Engineer: A phenylalanine on one of the target's helices lies among the side chains of my 94-residue minibinder. The target is a DUF3806 domain-containing protein from Pedobacter, possibly just one domain of it.

Target sequence: MSDFNKKERLAYLKEKISKLDTTLSPLMEMAAFLGVKFDFSLDSLDYLELILMKISPDFNLPEHSGLYEDSWIYLGETYRRVLKGKWSIADDEDYYKESHDGLPMVTDFDPYNSELFPMIIIDVFMDRKTPQLMRQQVEQYLGMTKP

Starting binder: MFFRALERLLDDVPDPDLRENIEEIFEVIEEAKRSGESFRDIQSLFFALLRDLKRKYPGLDFDVFLSLFSIFLSLVYADERFRDSFFFYRPRRR

Here is the predicted structure of the unmutated complex.
């Protein structure tokens, strides 16, 4: 079983989402400076990928934890809006200490209880560097969204 | 020298006038940080300096501005005032 406080993590997540303009300010202002629109669209995820690729040599340093958090919040909120899903914290007692327990996820967007983990998707993107990987995660569900 | 990332960027900038302007940006940002200015004020200052740099060097490569942004974030988040306690750390890879 996980040793995290789900209620505490949900409260932290909700606070960050309630203050998106403040939370994401450096990322949004850089996008505006570059003339790209971070409007929580699938197209904007392609630009997020480009920004992260430029920063990638230093992305793992502790002082980049804020950019990592801003990026997965932006990515997950994009997923939530496009799929009309909900933010939650993974807490699956049927799995042993899965690396996903305690992580923020976007869910409640299809009849199969599918789960999107923006932190993991960013890590997979930074590892694989496959163009448009972030948008592909959404596109596979676009025919399955709730009414 | 402030950061090794800044040194690496400057090594790839052949124009000595441009190198000096970039160094001045981060000297100003570090002073604002040491003076205890808020994150919002430091961010506003950084982007004002970037706009001035772009005006002075209108053909400057897009990648240079992204590198400056990366260095800015490293400077700001090195300060504990702005790093907040993060509940969600990277999951470990297997």
């Amino acid at each position: 079983m996980s040793d995290f406080n789900k209620k505490e993590r949900l409260a932290y997540l909700k606070e960050k989402i309630s203050k998106l303009d403040t939370t994401l300010s450096p990322l949004m202002e850089m996008a505006a400076f570059l003339g790209v629109k971070f409007d929580f669209s699938l197209d904007s995820l392609d630009y997020l990928e480009l920004i992260l690729m430029k920063i990638s040599p230093d992305f793992n340093l502790p002082e980049h934890s804020g950019l990592y958090e801003d990026s997965w919040i932006y990515l997950g909120e994009t997923y939530r809006r496009v799929l009309k899903g909900k933010w939650s914290i993974a807490d699956d007692e049927d799995y042993y200490k899965e690396s996903h327990d305690g992580l923020p996820m976007v869910t409640d967007f299809d009849p199969y209880n599918s789960e999107l983990f923006p932190m993991i998707i960013i890590d997979v993107f930074m590892d694989r560097k496959t163009p448009q990987l972030m948008r592909q995660q959404v596109e596979q569900y676009l025919g399955m969204t709730k009414p | 020298m402030f950061f090794r990332a800044l040194e690496r960027l400057l090594d790839d900038v052949p124009d000595p006038d441009l190198r000096e302007n970039i160094e001045e940006i981060f000297e100003v940002i570090e002073e604002a940080k040491r003076s205890g200015e808020s994150f919002r004020d430091i961010q506003s200052l950084f982007f004002a300096l970037l706009r001035d740099l772009k005006r002075k060097y209108p053909g400057l490569d897009f990648d240079v501005f992204l590198s400056l942004f990366s260095i800015f974030l490293s400077l700001v988040y090195a300060d504990e005032r702005f790093r907040d306690s993060f509940f969600f750390y990277r999951p470990r890879r297997r």

What surrounds that phenylalanine?

Analyst: It is the target's F33, which forms a largely hydrophobic patch with P26, M30 and L34. The binder's third and fourth helices cover this patch, while its tail loop reaches toward the target's Y12 and D123. Every structure and every effect on binding here is computed, not measured.

Engineer: With the starting binder as the template, is the interaction likely to be reinforced by F69Y, in helix 4?

Analyst: No, likely undermined. The binder's F69 rests against the target's P26 and M30. Tyrosine keeps that packing, adds L27 and hydrogen bonds to the backbone of P26 and L27, but the binder's S67 loses its hydrogen bond to the target's K54. Fitting a hydroxyl into this nonpolar spot may cost more than the new bonds repay.

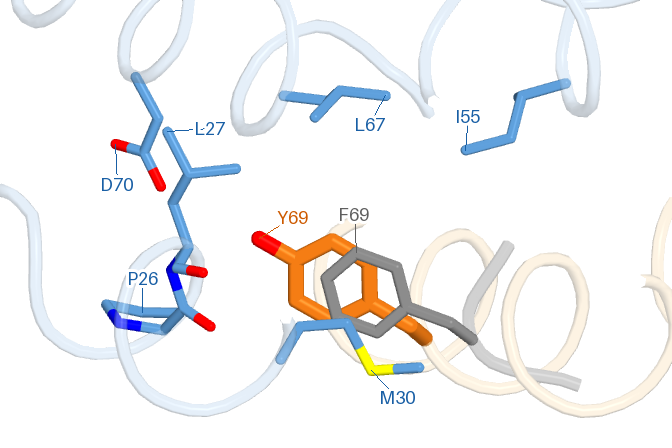
F69Y near the target's P26, L27 and M30, with the old side chain gray, the new one orange and target residues blue. Throughout, dashed lines are the polar contacts of just the one model drawn; a bond that most other predictions lack is treated as absent in the text.

Engineer: How would binding shift if the binder took on Y77F, further along that helix?

Analyst: It would likely weaken. The ring still meets the target's G66 and now touches E63, while the binder's D63 parts from the target's K54. The acidic surroundings may suit a hydroxyl better than a bare ring, though the contacts don't establish that.

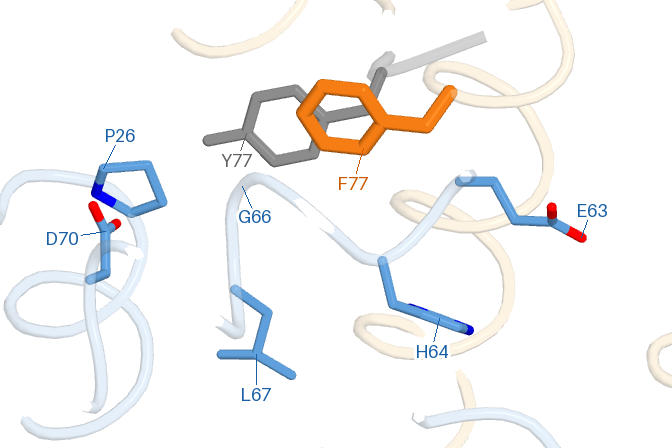
Y77F beside the target's E63, G66 and D70.

Engineer: Is R93Y, in the tail, a favourable change?

Analyst: It is predicted to be neutral. The binder's R93 forms a salt bridge with the target's D127 and hydrogen bonds to the backbone of D123. Tyrosine finds no lasting contact, so those links seem to contribute little.

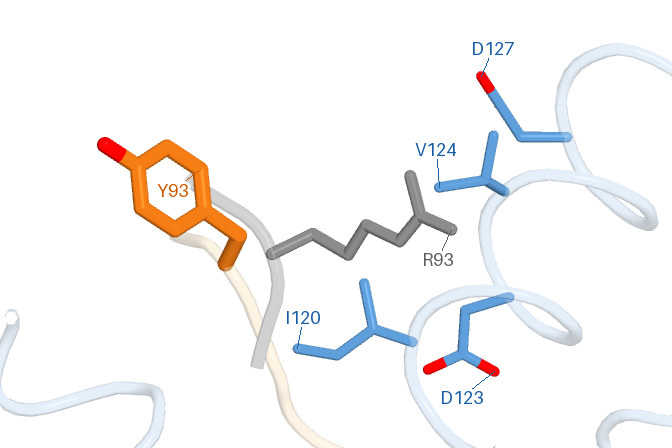
R93Y with the target's D123 and D127.

Engineer: Is F47I, in helix 3, likely to reinforce the interaction?

Analyst: No, it likely undermines it. The binder's F47 spans the target's E29, M30 and F33, whereas isoleucine reaches only F33. It is hydrophobic too, but probably lacks the ring's broad, flat face.

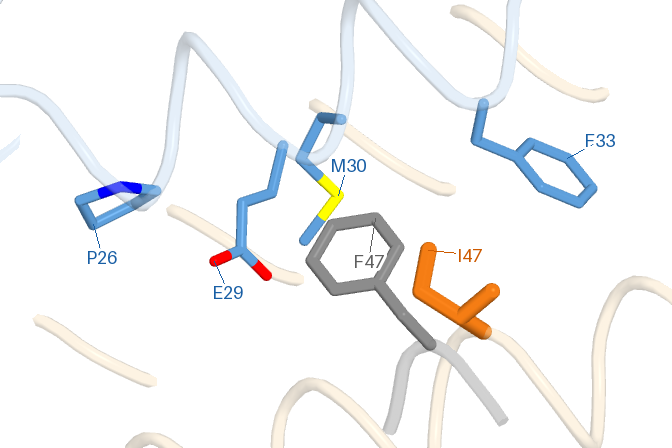
F47I against the target's E29, M30 and F33.

Engineer: How would binding shift with F47W?

Analyst: It would likely weaken sharply. The mutant has no reliable placement on the target, so its contacts can't be compared. The larger ring system may not fit where phenylalanine sits.

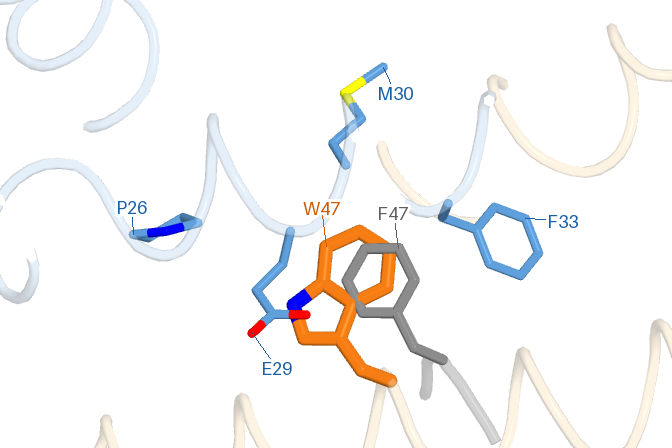
F47W with the target's P26, E29, M30 and F33.

Engineer: Would you call A78K, in helix 4, favourable?

Analyst: Neither favourable nor harmful, as modelled. Neither alanine nor lysine keeps hold of the target, which probably explains the indifference. The hydrogen bond from the binder's S67 to the target's K54 also goes, so losing it needn't lower the predicted affinity.

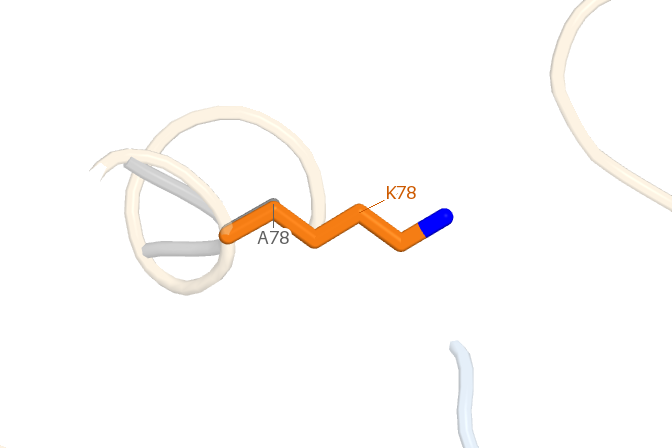
A78K, with the old binder overlaid on the new pose and no target residue near enough to draw.

Engineer: Is the interaction likely to be reinforced by F47L?

Analyst: No, likely undermined. Leucine holds none of the ring's contacts with the target's E29, M30 and F33, and the binder's L66 and S70 lose the target's L34 and I55, respectively. Hydrophobicity alone appears insufficient here.

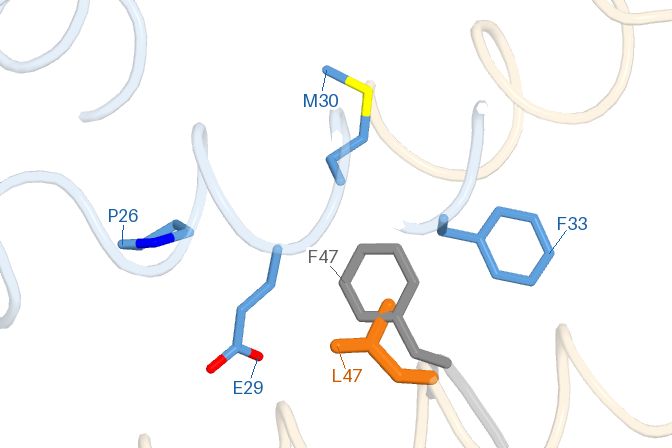
F47L near the target's E29, M30 and F33.

Engineer: What would F88S, in the tail, do to binding?

Analyst: It would probably not shift. The binder's F88 nestles among the target's R9, Y12, W72, I89, P104 and M119, and serine gives all of that up. The contacts don't explain this tolerance; perhaps the helices provide most of the modelled grip.

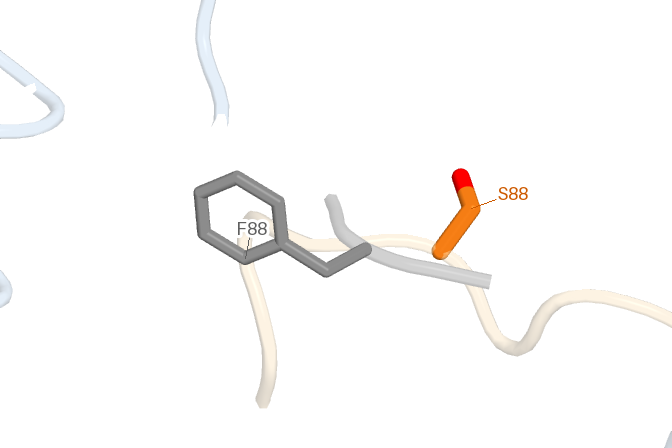
F88S, with the old binder overlaid on the new pose and no target residue near enough to draw.

Engineer: Is the nearby replacement R90K favourable?

Analyst: It is expected to be neutral. Lysine preserves the salt bridge to the target's D123, but drops arginine's packing against F59 and Y68 and its hydrogen bond to the F59 backbone. Those extras appear dispensable.

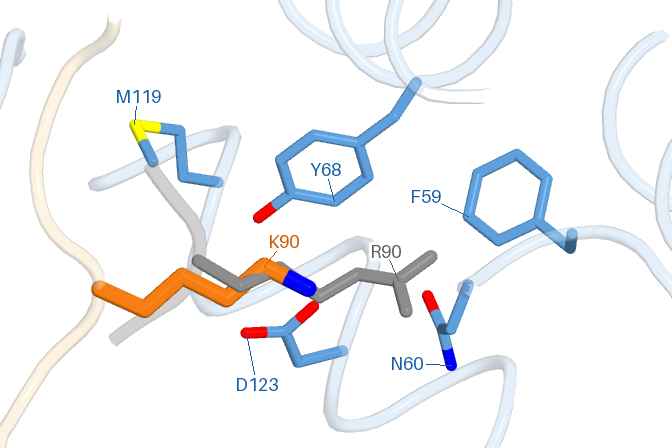
R90K among the target's F59, Y68 and D123.

Engineer: Is F47V likely to strengthen the interaction?

Analyst: No, it likely weakens it. Valine only grazes the target's E29 and leaves M30 and F33 behind. It is probably too short to cover the patch as the ring does.

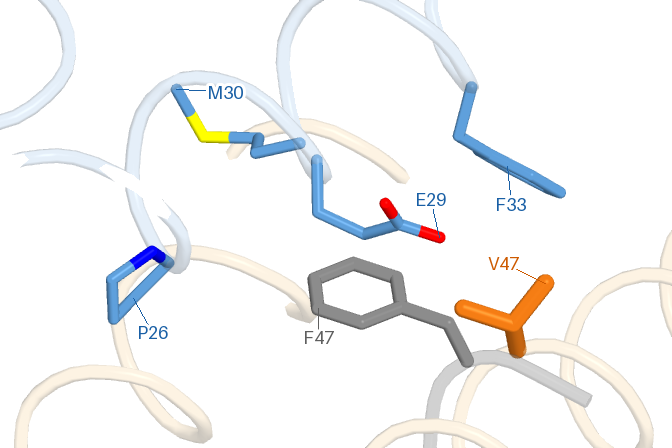
F47V facing the target's E29, M30 and F33.

Engineer: How would binding shift if the binder took on F47N?

Analyst: It would likely weaken a great deal. Of the ring's partners on the target, asparagine just brushes F33, and the binder's K54 loses that residue as well. A short polar amide seems a poor substitute on so greasy a surface.

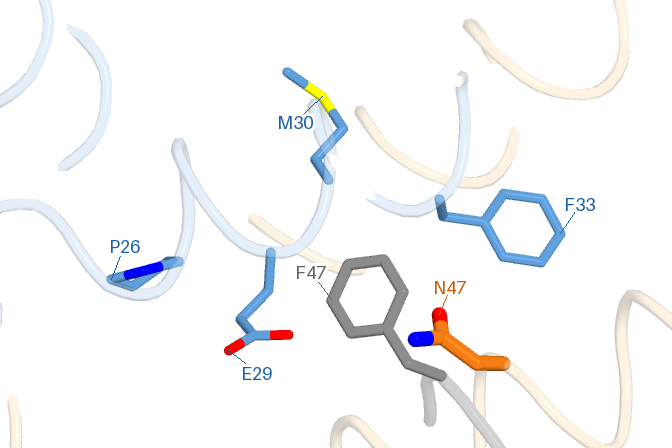
F47N beside the target's E29, M30 and F33.

Engineer: Is L50V, one turn along helix 3, a favourable change?

Analyst: No, it is predicted to be strongly unfavourable. Valine still touches the target's F33, as leucine does, but the binder's K54 comes off F33 and its Q43 stops packing against the target's P26. A shorter side chain may change how the whole helix sits.

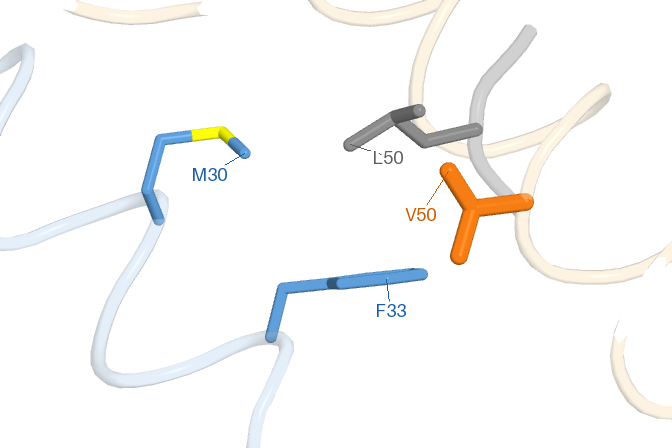
L50V with the target's M30 and F33.

Engineer: Is the interaction likely to be reinforced by F65Y, in helix 4?

Analyst: Yes, likely reinforced, and this mutant becomes the template. The ring stays on the target's F33 and extends to L34. The binder's L50 also gains the target's M30, and its F69 gains L27, although its F86 loses G66 and E69. The hydroxyl shows no hydrogen bond to the target, so the benefit may come from snugger packing across the patch.

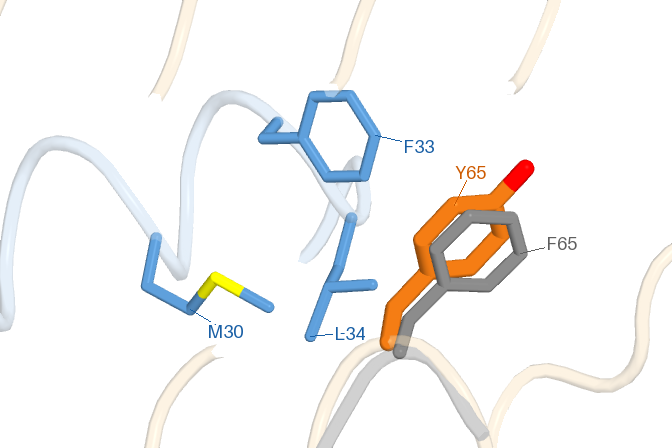
F65Y against the target's M30, F33 and L34.

Engineer: On that template, how would binding shift with L50A?

Analyst: It would likely fall steeply. The binder's L50 now touches the target's M30 and F33, and alanine keeps only F33. As with valine, the binder's Q43 stops packing against the target's P26, which suggests leucine's length helps seat helix 3.

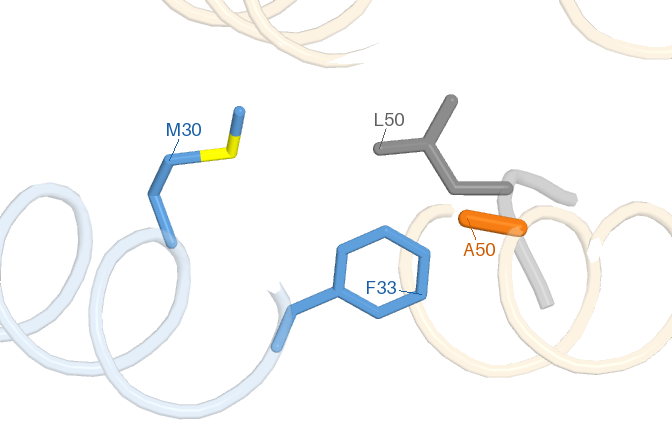
L50A near the target's M30 and F33.

Engineer: Is F62A, early in helix 4, favourable?

Analyst: Neutral, by prediction. The binder's F62 leans on the target's L34 and Y47, while alanine scarcely reaches L34. Other contacts rearrange, with the binder's L66 picking up the target's M30, which may compensate.

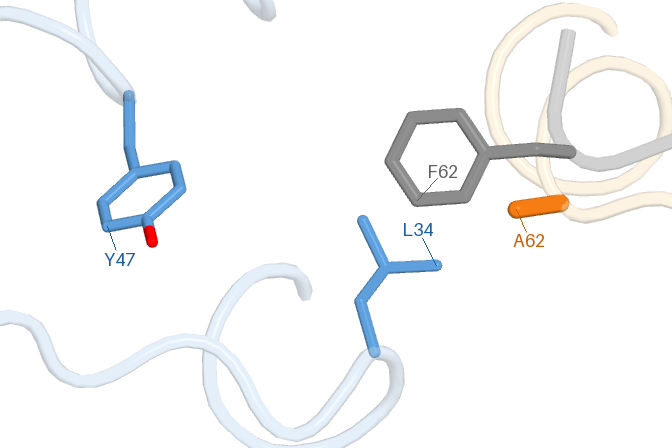
F62A with the target's L34 and Y47.

Engineer: Is F47Q likely to reinforce the interaction?

Analyst: No, it likely undermines it. Glutamine retains the target's M30 and F33 but not E29, and the binder's Q43 loses its hydrogen bond to the target's S25 and its packing on P26. Reach alone apparently can't replace the ring's shape and nonpolar face.

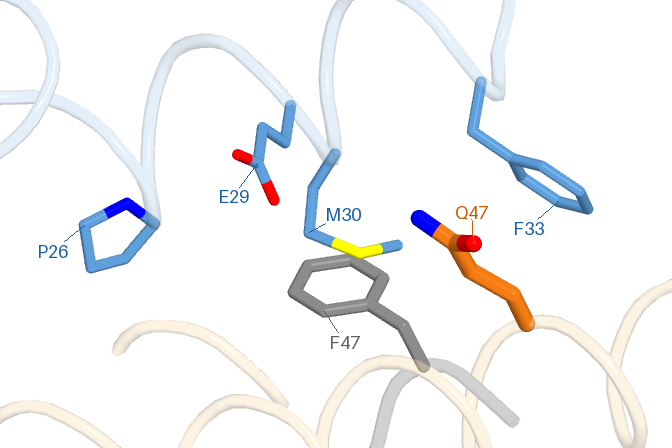
F47Q alongside the target's E29, M30 and F33.

Engineer: How would binding shift if the binder took on R90E?

Analyst: It would probably strengthen, so this mutant is the new template, with Y65 carried forward. The binder's R90 touches the target's F59 and Y68, hydrogen bonds to N60 and pairs with D123. Glutamate makes no stable contact, so the contacts don't explain the gain. With lysine neutral, one possibility is that removing the positive charge lets the tail settle differently.

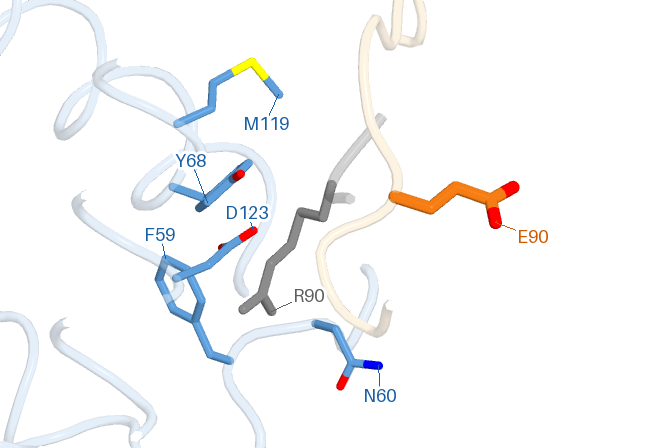
R90E with the target's F59, N60, Y68 and D123.

Engineer: Is F39M, in helix 3, a favourable change?

Analyst: No, it is expected to be unfavourable. The binder's F39 lies against the target's P26, and methionine doesn't hold that contact. Aromatic rings stack well on proline, which a flexible chain may struggle to imitate.

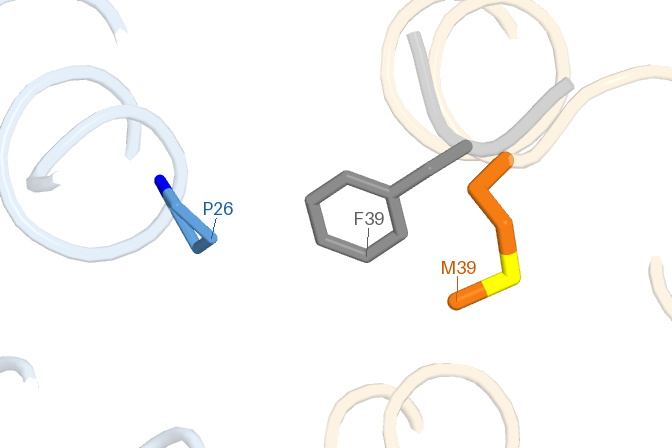
F39M beside the target's P26.

Engineer: Which design comes out best overall?

Analyst: The template carrying F65Y and R90E. It is predicted to bind far better than the starting binder, and its interface is modelled with confidence.

Final binder: MFFRALERLLDDVPDPDLRENIEEIFEVIEEAKRSGESFRDIQSLFFALLRDLKRKYPGLDFDVYLSLFSIFLSLVYADERFRDSFFFYEPRRR

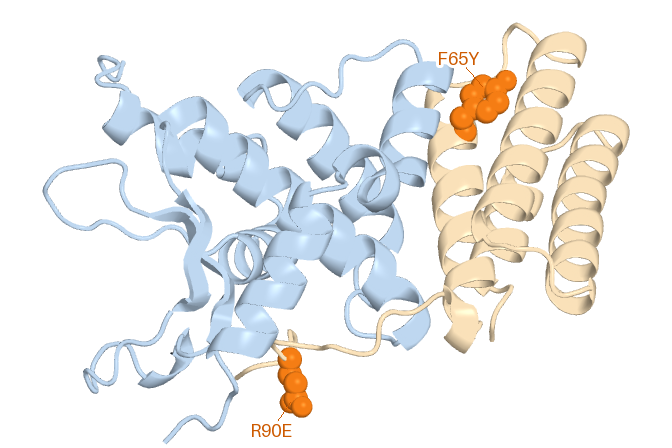
The final complex, with the target pale blue, the binder pale orange and the side chains that differ from the start shown as orange spheres.

Engineer: So what does this target want from a binder?

Analyst: The predictions favor close hydrophobic coverage of the target's P26, M30, F33 and L34. On the binder's helix 3, that means phenylalanine at 47, where aliphatic, polar and larger aromatic replacements all fare worse. It also means leucine at 50 rather than anything shorter, and phenylalanine rather than methionine at 39.

On the binder's helix 4, they favor tyrosine at 65 and 77 but phenylalanine at 69, so a hydroxyl has to be judged site by site. In the final model, the binder's Y77 hydrogen bonds to the target's D70.

Binder positions 62, 78, 88 and 93 tolerate the replacements tried, and 90 does better with glutamate than with arginine. The predictions argue against shrinking the side chains at 47 and 50, enlarging the ring at 47, or assuming that an extra hydrogen bond or a salt bridge in the tail means tighter predicted binding.